Substitutions in a nanobody against an HTH cro/C1-type protein

The target is an HTH cro/C1-type domain-containing protein from Eubacteriales.

Target sequence: MVQRYHKIQMQRLYEAHPELQYLPAAVHRIARKREMPITSIIAASGLSSSGFYAAMRNCEDFRRLPNLGTFFSLSDALGVSPEKLLSEMRVLAAEDSGQNKAIN

Starting nanobody, numbered sequentially along the chain like the target: QVQLQESGGGLVQAGGSLRLSCAASGSTSDIYDMGWYRQAPGKLRELVAAITDSGRPYYADSVKGRFTISRDNAKNTVYLQMNSLKAEDTAVYYCNANLGTRRGIGAYWGQGTQVTVSS

Predicted structure:
Amino acid sequence: MVQRYHKIQMQRLYEAHPELQYLPAAVHRIARKREMPITSIIAASGLSSSGFYAAMRNCEDFRRLPNLGTFFSLSDALGVSPEKLLSEMRVLAAEDSGQNKAIN
Amino acid sequence: QVQLQESGGGLVQAGGSLRLSCAASGSTSDIYDMGWYRQAPGKLRELVAAITDSGRPYYADSVKGRFTISRDNAKNTVYLQMNSLKAEDTAVYYCNANLGTRRGIGAYWGQGTQVTVSS
């Protein structure tokens, strides 16, 4: 019961805020633009490799969000503000929505 | 569904050279960066060098000027030229590849190759 209820709440959260799933893509796009290997981002963030990839997979699979401290550490490692990181997630979400609708 | 295969490890005298190779196979089209970590007994795994698909390299301070990373994108292969080897370079060297897409990031690791530098 409790596990099923939590799953439903997480599913509704990602449906209401689809940008949340785009944290991994935003990290990648910012890193590519700044010509930084992902391994350098992991090192600069202070996360373990396993911790970084678990956080990315959880977003991709709509399971858990990274805590705020992890989010800030990623923005610091990327050399961008937390606001810029969030803005990139929203841009990616809008691009996917607009791309699908523009084909019509 | 990427497999990484390292080669080129071995035993070498201090001051000598080795060249490591790591070939990626499988679904390789989304590989963004490749690189090398190393781990000595009793120590944490550490970044050695990495290179982006555009050829931008990064090096740990301990290897700058001695190691050179390069990449052949057509072969999905990364190379680590290790010169002026020191005893502290003794470790298992692991190849790493990071995939990036519009939807996610994934990583793959090789099984590791031993580098031993003797005095």
């Amino acid at each position: 019961m409790v596990q099923r209820y939590h799953k439903i709440q997480m599913q509704r959260l990602y449906e209401a805020h689809p940008e949340l799933q785009y944290l991994p893509a935003a990290v990648h796009r910012i890193a590519r633009k700044r010509e930084m290997p992902i391994t350098s981002i992991i090192a600069a963030s202070g996360l373990s490799s396993s911790g970084f990839y678990a956080a990315m997979r959880n977003c991709e699979d709509f399971r858990r969000l990274p805590n705020l401290g992890t989010f800030f550490s990623l923005s610091d490692a990327l050399g961008v503000s937390p606001e810029k990181l969030l803005s990139e997630m929203r841009v990616l979400a809008a691009e996917d929505s607009g791309q699908n609708k523009a084909i019509n | 569904q990427v497999q990484l295969q390292e080669s080129g490890g071995g035993l070498v005298q201090a001051g000598g050279s080795l060249r490591l190779s790591c070939a990626a196979s499988g679904s390789t089209s989304d590989i963004y960066d490749m690189g090398w970590y190393r781990q000595a007994p009793g120590k944490l795994r550490e970044l050695v060098a990495a290179i982006t698909d555009s050829g931008r390299p990064y090096y740990a301070d301990s290897v700058k000027g001695r190691f050179t990373i390069s990449r052949d994108n057509a072969k999905n292969t990364v190379y680590l030229q290790m010169n002026s080897l020191k005893a502290e370079d003794t470790a298992v060297y692991y190849c790493n590849a990071n995939l990036g897409t519009r939807r996610g990031i994934g990583a793959y690791w090789g099984q590791g190759t031993q580098v031993t530098v003797s005095s």

Every structure and binding effect described here is a computed prediction, not a measurement.

The first variant makes G100H in the nanobody's CDR3, and predicted affinity falls. Gly100 only grazes the target's His28, while the histidine rests against it and forms a hydrogen bond. However, the nanobody's Arg102 loses its salt bridge to target Glu95, along with an unfavorable approach to Arg29. The added side chain may disturb the loop more than its contact is worth.

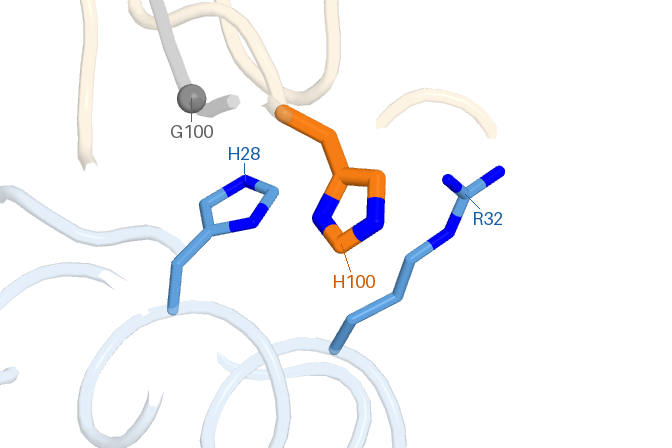
G100H near target His28 and Arg32, with the old side chain in gray, the new one in orange and target residues in blue. Only one of the repeated predictions is pictured each time, with dashes for its possible hydrogen bonds; some don't hold up in repeat predictions, and the text doesn't count them.

R56S, in CDR2, comes out ahead of the starting design in the prediction. Arg56 forms a salt bridge with Glu35 in a target loop, and serine stays against that glutamate with a hydrogen bond instead. A short side chain may hold this partner with less loss of freedom than a long, flexible arginine. This variant becomes the running best.

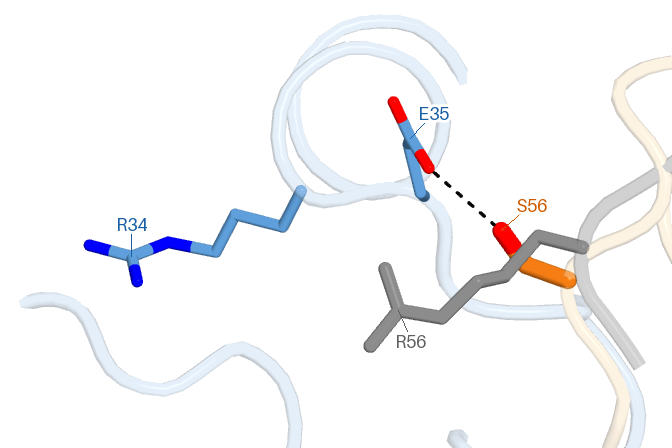
R56S with target Arg34 and Glu35.

With D33S in CDR1, predicted affinity decreases sharply. Asp33 touches the target's Pro37 and Ile38 and hydrogen-bonds to the Ile38 backbone, whereas serine keeps only the proline contact. Ile38 lies at the start of a helix, where exposed backbone NH groups suit a carboxylate. Serine is probably too short, and lacks the charge, to fill that role.

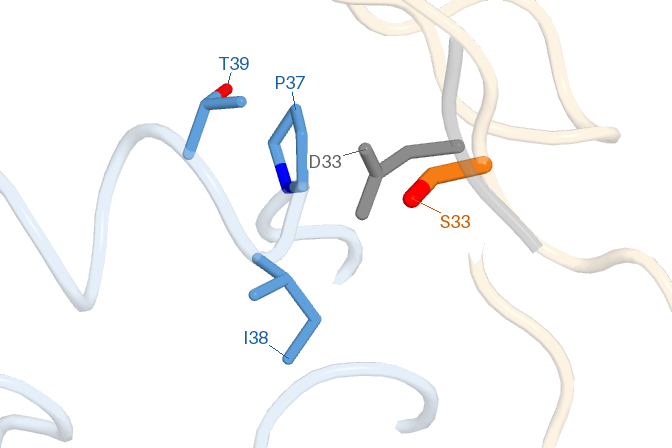
D33S with target Pro37, Ile38 and Thr39.

N98D, in CDR3, is strongly disfavored by the calculation. Asn98 lies against target Ile38 and hydrogen-bonds to Tyr53. Aspartate keeps both interactions and adds a hydrogen bond to His28. Nearby contacts shift, with the nanobody's Tyr32 losing target His28 and its Ile105 losing Val27 and Ile38. That lost packing, or the cost of a charge beside hydrophobic Ile38, may outweigh the added bonding.

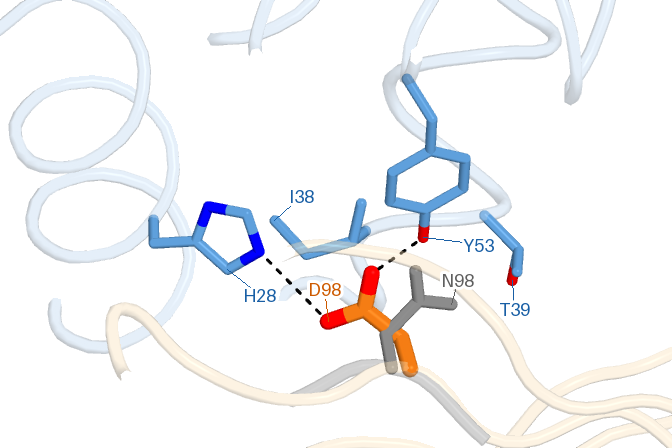
N98D with target His28, Ile38, Thr39 and Tyr53.

Combining T52S and Y58R in CDR2 is predicted to weaken binding greatly. In the running best, Thr52 touches the target's Met36 and Pro37, and Tyr58 lies against Pro37 and Ser40. The variant cannot be placed reliably on the target, so its contacts are unknown. Both substitutions remove nonpolar surface beside the proline, but their effects cannot be separated.

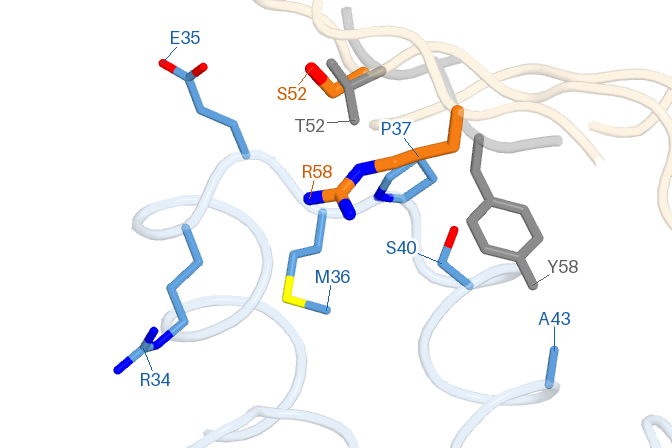
T52S and Y58R with target Glu35, Met36, Pro37 and Ser40.

The CDR3 pair N96K and G104F comes out far behind in the prediction. Asn96 sits at the fringe of target Thr39 and Tyr53, and Gly104 just brushes Pro24 and Glu60. Again, no dependable model of the complex emerges. Either larger side chain could crowd the interface, or the loop could need its glycine for flexibility.

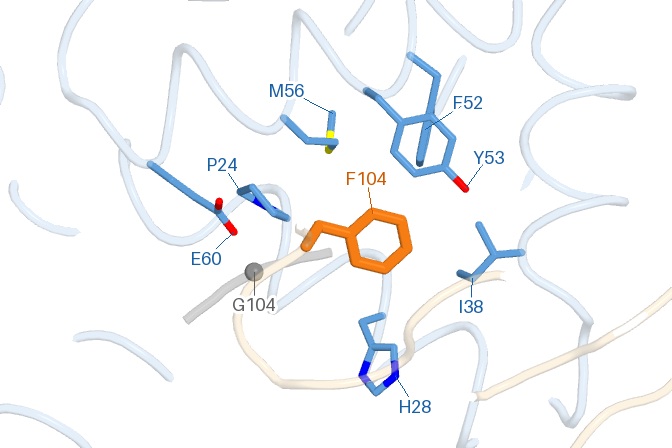
G104F with target residues including Pro24, His28, Met56 and Glu60.

D53Y, in CDR2, lowers predicted affinity. Asp53 forms a salt bridge with the target's Arg32, while tyrosine finds no lasting partner. The nanobody's Tyr32 gains a hydrogen bond to the backbone of that arginine, and its Asp33 loses packing with target Ile38. Giving up the charge pair is the likeliest cost.

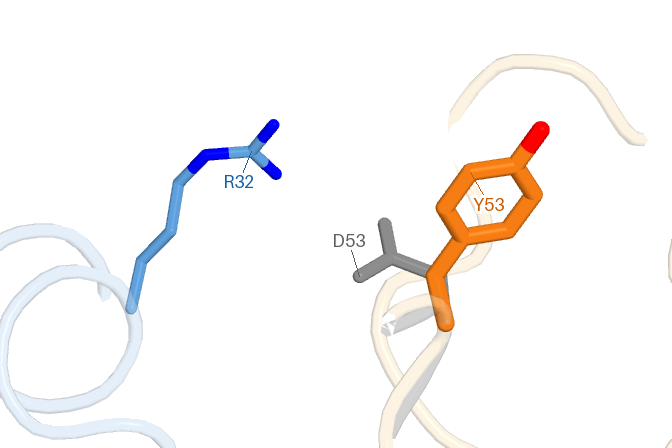
D53Y with target Arg32.

Predicted affinity falls steeply with N98F in CDR3. Phenylalanine keeps the contact with target Ile38 and reaches Thr39 and Ile42, but it cannot make asparagine's hydrogen bond to Tyr53. Taken with the aspartate result, this suggests that the position wants a side chain that is compact and polar, yet uncharged.

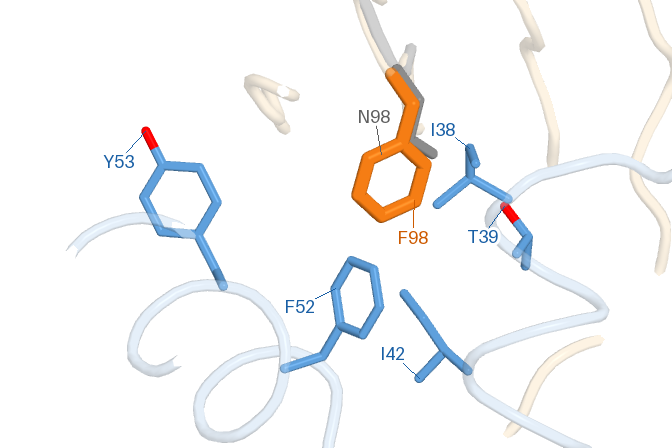
N98F with target Ile38, Thr39, Ile42, Phe52 and Tyr53.

G100H returns, now in the design carrying Ser56, and is predicted to weaken binding substantially. The histidine touches target His28 more fully than glycine does, this time without a hydrogen bond. The nanobody's Arg103 gains a hydrogen bond to target Gln21, but its Arg102 again moves away from Arg29 and loses the Glu95 salt bridge. The repeated loss suggests that Gly100 helps the loop position Arg102.

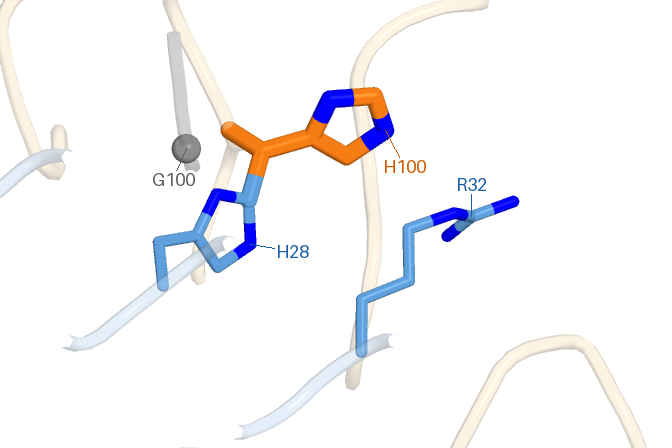
G100H in the Ser56 design, with target His28 and Arg32.

Together, T52I in CDR2 and G106R in CDR3 raise predicted affinity. Thr52 touches the target's Met36 and Pro37, while the more hydrophobic isoleucine lies against Glu35 and Pro37. Gly106 only skims target Tyr53, whereas arginine reaches Glu60 to form a salt bridge, though it also rests against the like-charged Arg57. Better cover for the proline and the new charge pair could each contribute, and neither substitution is tested alone. Both join Ser56 in the running best.

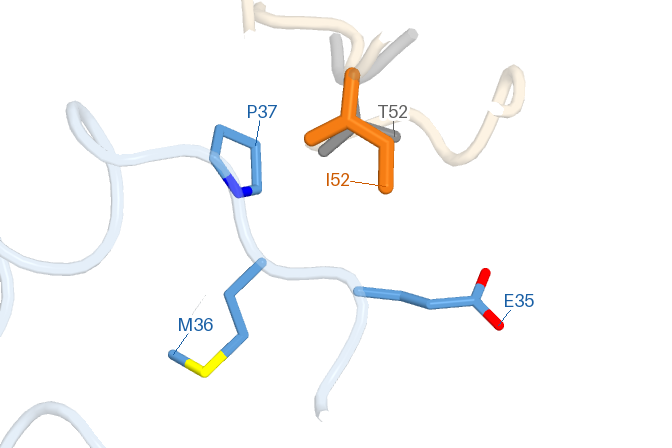
T52I with target Glu35, Met36 and Pro37.

Y32I, in CDR1, is heavily disfavored by the calculation. The nanobody's Tyr32 nestles among target His28, Ala31, Arg32, Met36, Pro37 and Ile38, and hydrogen-bonds to the backbone of Ala31, Arg32 and Met36. Isoleucine retains only the His28 and Ile38 contacts, and in CDR2, Ser56 loses its bond to target Glu35. A short, branched side chain apparently cannot reach across this site, and it has no polar tip to offer the backbone.

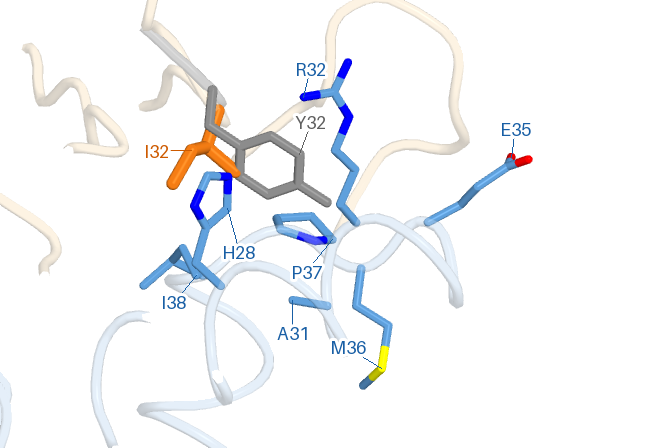
Y32I with target His28, Ala31, Arg32, Met36, Pro37 and Ile38.

With D33L in CDR1, predicted affinity drops a long way, and the binding geometry becomes uncertain. Leucine has roughly the shape of aspartate, but its side chain cannot hydrogen-bond to the backbone of target Ile38. As with serine, the missing carboxylate is a plausible cause.

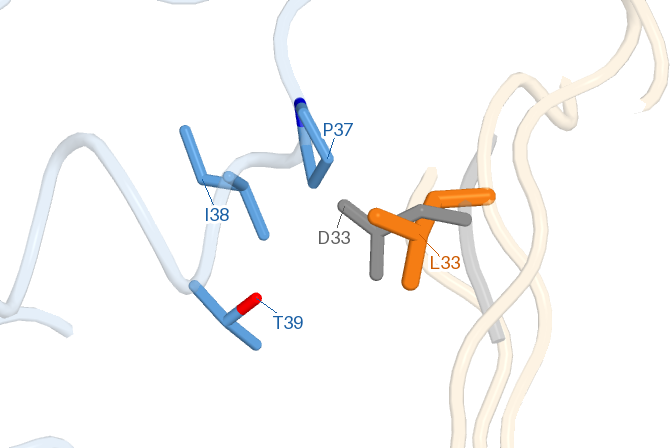
D33L with target Pro37, Ile38 and Thr39.

N98M and R106S, both in CDR3, come out behind in the prediction. Methionine keeps asparagine's contact with target Ile38 but drops the hydrogen bond to Tyr53. Serine at 106 makes no persistent contact, giving up both the Glu60 salt bridge and the approach to Arg57. Each substitution removes a polar interaction, so either could account for the decline.

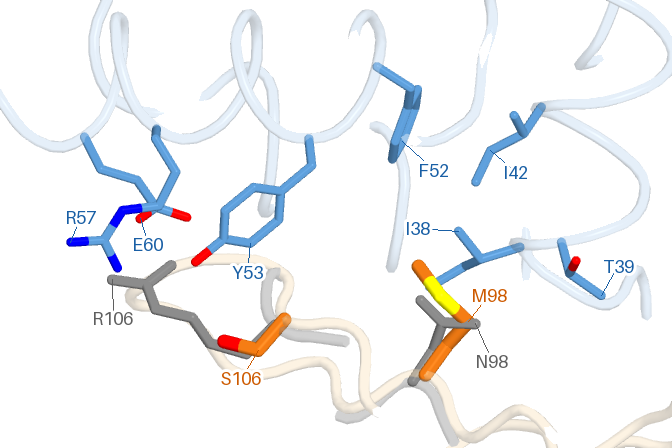
N98M and R106S with target residues including Ile38, Tyr53, Arg57 and Glu60.

Y32Q, in CDR1, brings a large decrease in predicted affinity. Glutamine hydrogen-bonds to target His28 and the Met36 backbone, and still touches Arg32 and Ile38. It loses tyrosine's packing with Ala31, Met36 and Pro37 and the backbone bonds to Ala31 and Arg32. As with isoleucine, the nanobody's Ser56 also lets go of target Glu35. The site seems to need the broad ring and the hydroxyl together.

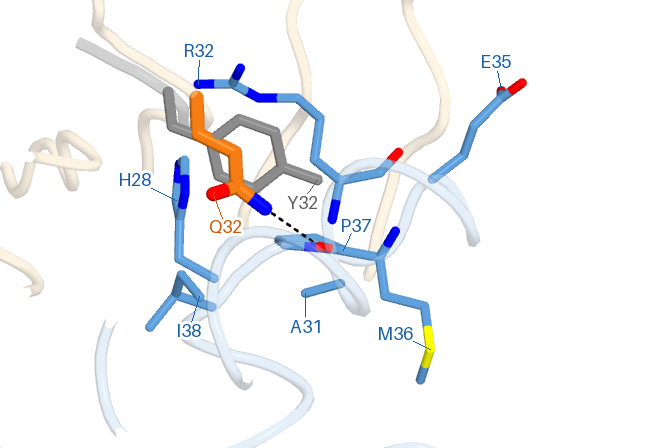
Y32Q with target His28, Ala31, Arg32, Met36, Pro37 and Ile38.

D33W leaves the nanobody far behind the running best in the prediction. The calculation settles on no trustworthy arrangement, so there are no new contacts to compare. Tryptophan is probably too bulky for aspartate's place beside target Pro37, and it offers no acceptor for the Ile38 backbone.

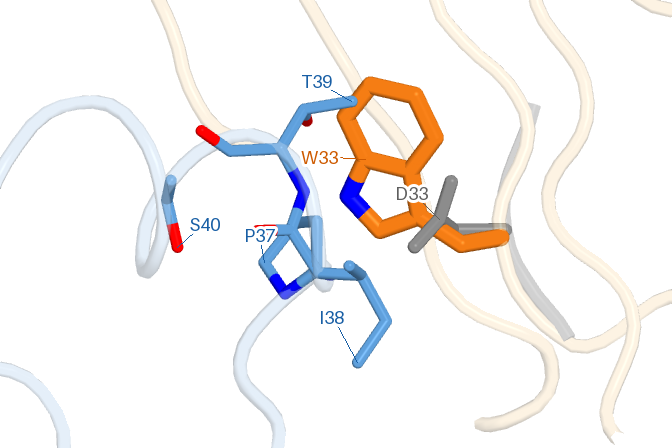
D33W laid onto the earlier design's pose, with target Pro37, Ile38, Thr39 and Ser40.

D33H is predicted to weaken binding severely, also with an unresolved pose. Histidine can accept a hydrogen bond, but its ring is larger than a carboxylate and carries no negative charge. Polarity alone seems insufficient to replace aspartate's bond to the target's Ile38 backbone.

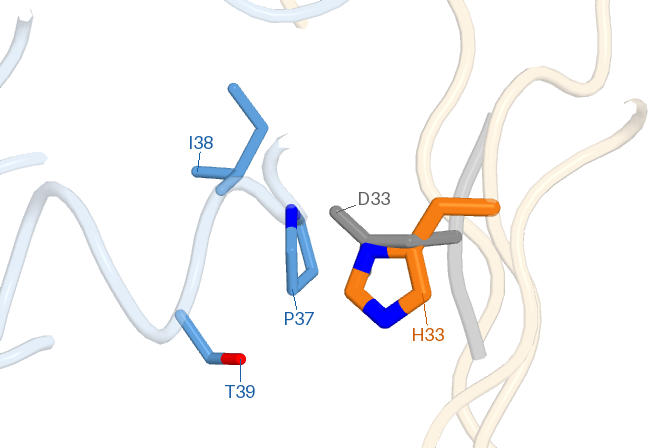
D33H with target Pro37, Ile38 and Thr39.

When D33R in CDR1 is paired with T101L in CDR3, predicted affinity plunges. Thr101 makes only glancing contact with target Ala25 and His28, and the variant's placement is too uncertain to show what either new residue does. Arginine reverses the charge that faces the Ile38 backbone. The other results at position 33 make it the likelier cause, although leucine's share is unknown.

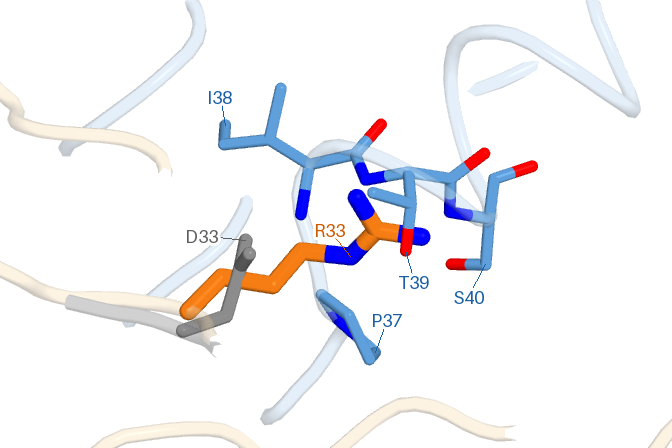
D33R laid onto the earlier design's pose, with target Pro37, Ile38, Thr39 and Ser40.

S54Y, in CDR2, is strongly disfavored by the calculation. Ser54 sits at the edge of target Glu35, and tyrosine establishes no stable contact of its own. Around it, the nanobody's Asp53 loses its salt bridge to target Arg32, Ser56 its bond to Glu35, and Tyr58 its contact with Pro37. The ring likely unsettles CDR2, and a new salt bridge from CDR3's Arg103 to target Asp96 does not compensate.

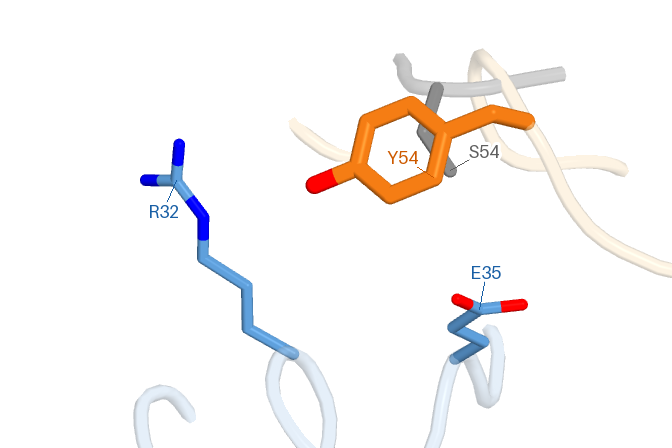
S54Y with target Arg32 and Glu35.

The best design overall carries T52I, R56S and G106R. It comes out far ahead of the starting nanobody in the prediction, and its interface is modelled with confidence.

Final sequence: QVQLQESGGGLVQAGGSLRLSCAASGSTSDIYDMGWYRQAPGKLRELVAAIIDSGSPYYADSVKGRFTISRDNAKNTVYLQMNSLKAEDTAVYYCNANLGTRRGIRAYWGQGTQVTVSS

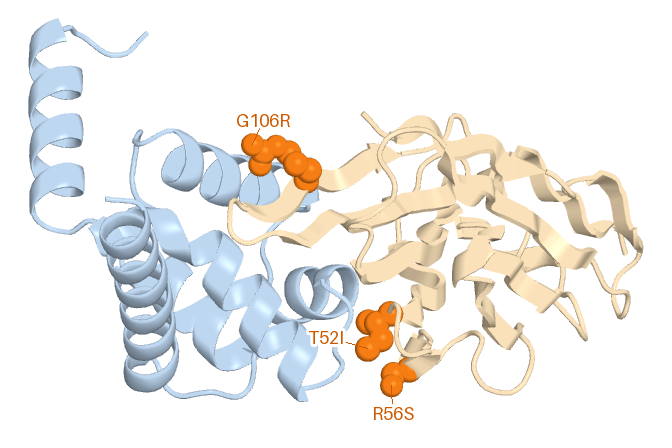
The final complex, with the target in pale blue, the nanobody in pale orange and the side chains that differ from the start as orange spheres.

The predictions favor a binder anchored around the target's Pro37 and Ile38. On the nanobody, that means tyrosine at 32 for packing and backbone hydrogen bonds, aspartate at 33 facing the Ile38 backbone, and a compact, neutral asparagine at 98 bonding to target Tyr53. In CDR2, they favor aspartate at 53 opposite target Arg32 and serine at 56 beside Glu35, with Tyr58 retained against Pro37. Isoleucine at 52 and arginine at 106, which reaches target Glu60, are favored as a pair.

The modelled interface also draws on nanobody residues that are never varied. Ile105 lies in a largely hydrophobic patch that includes target Pro24, Val27 and Phe52, Arg102 pairs with target Glu95 and Asp96, and framework Tyr37 and Leu47 cover target Thr39.

The calculation argues against replacing the nanobody's Tyr32 or Asp33, putting an acidic or large hydrophobic residue at 98, or adding rings at 53, 54 or 100. On this target, an added contact tends not to raise predicted affinity when it comes at the expense of the hydrogen bonds, salt bridges and packing already in place.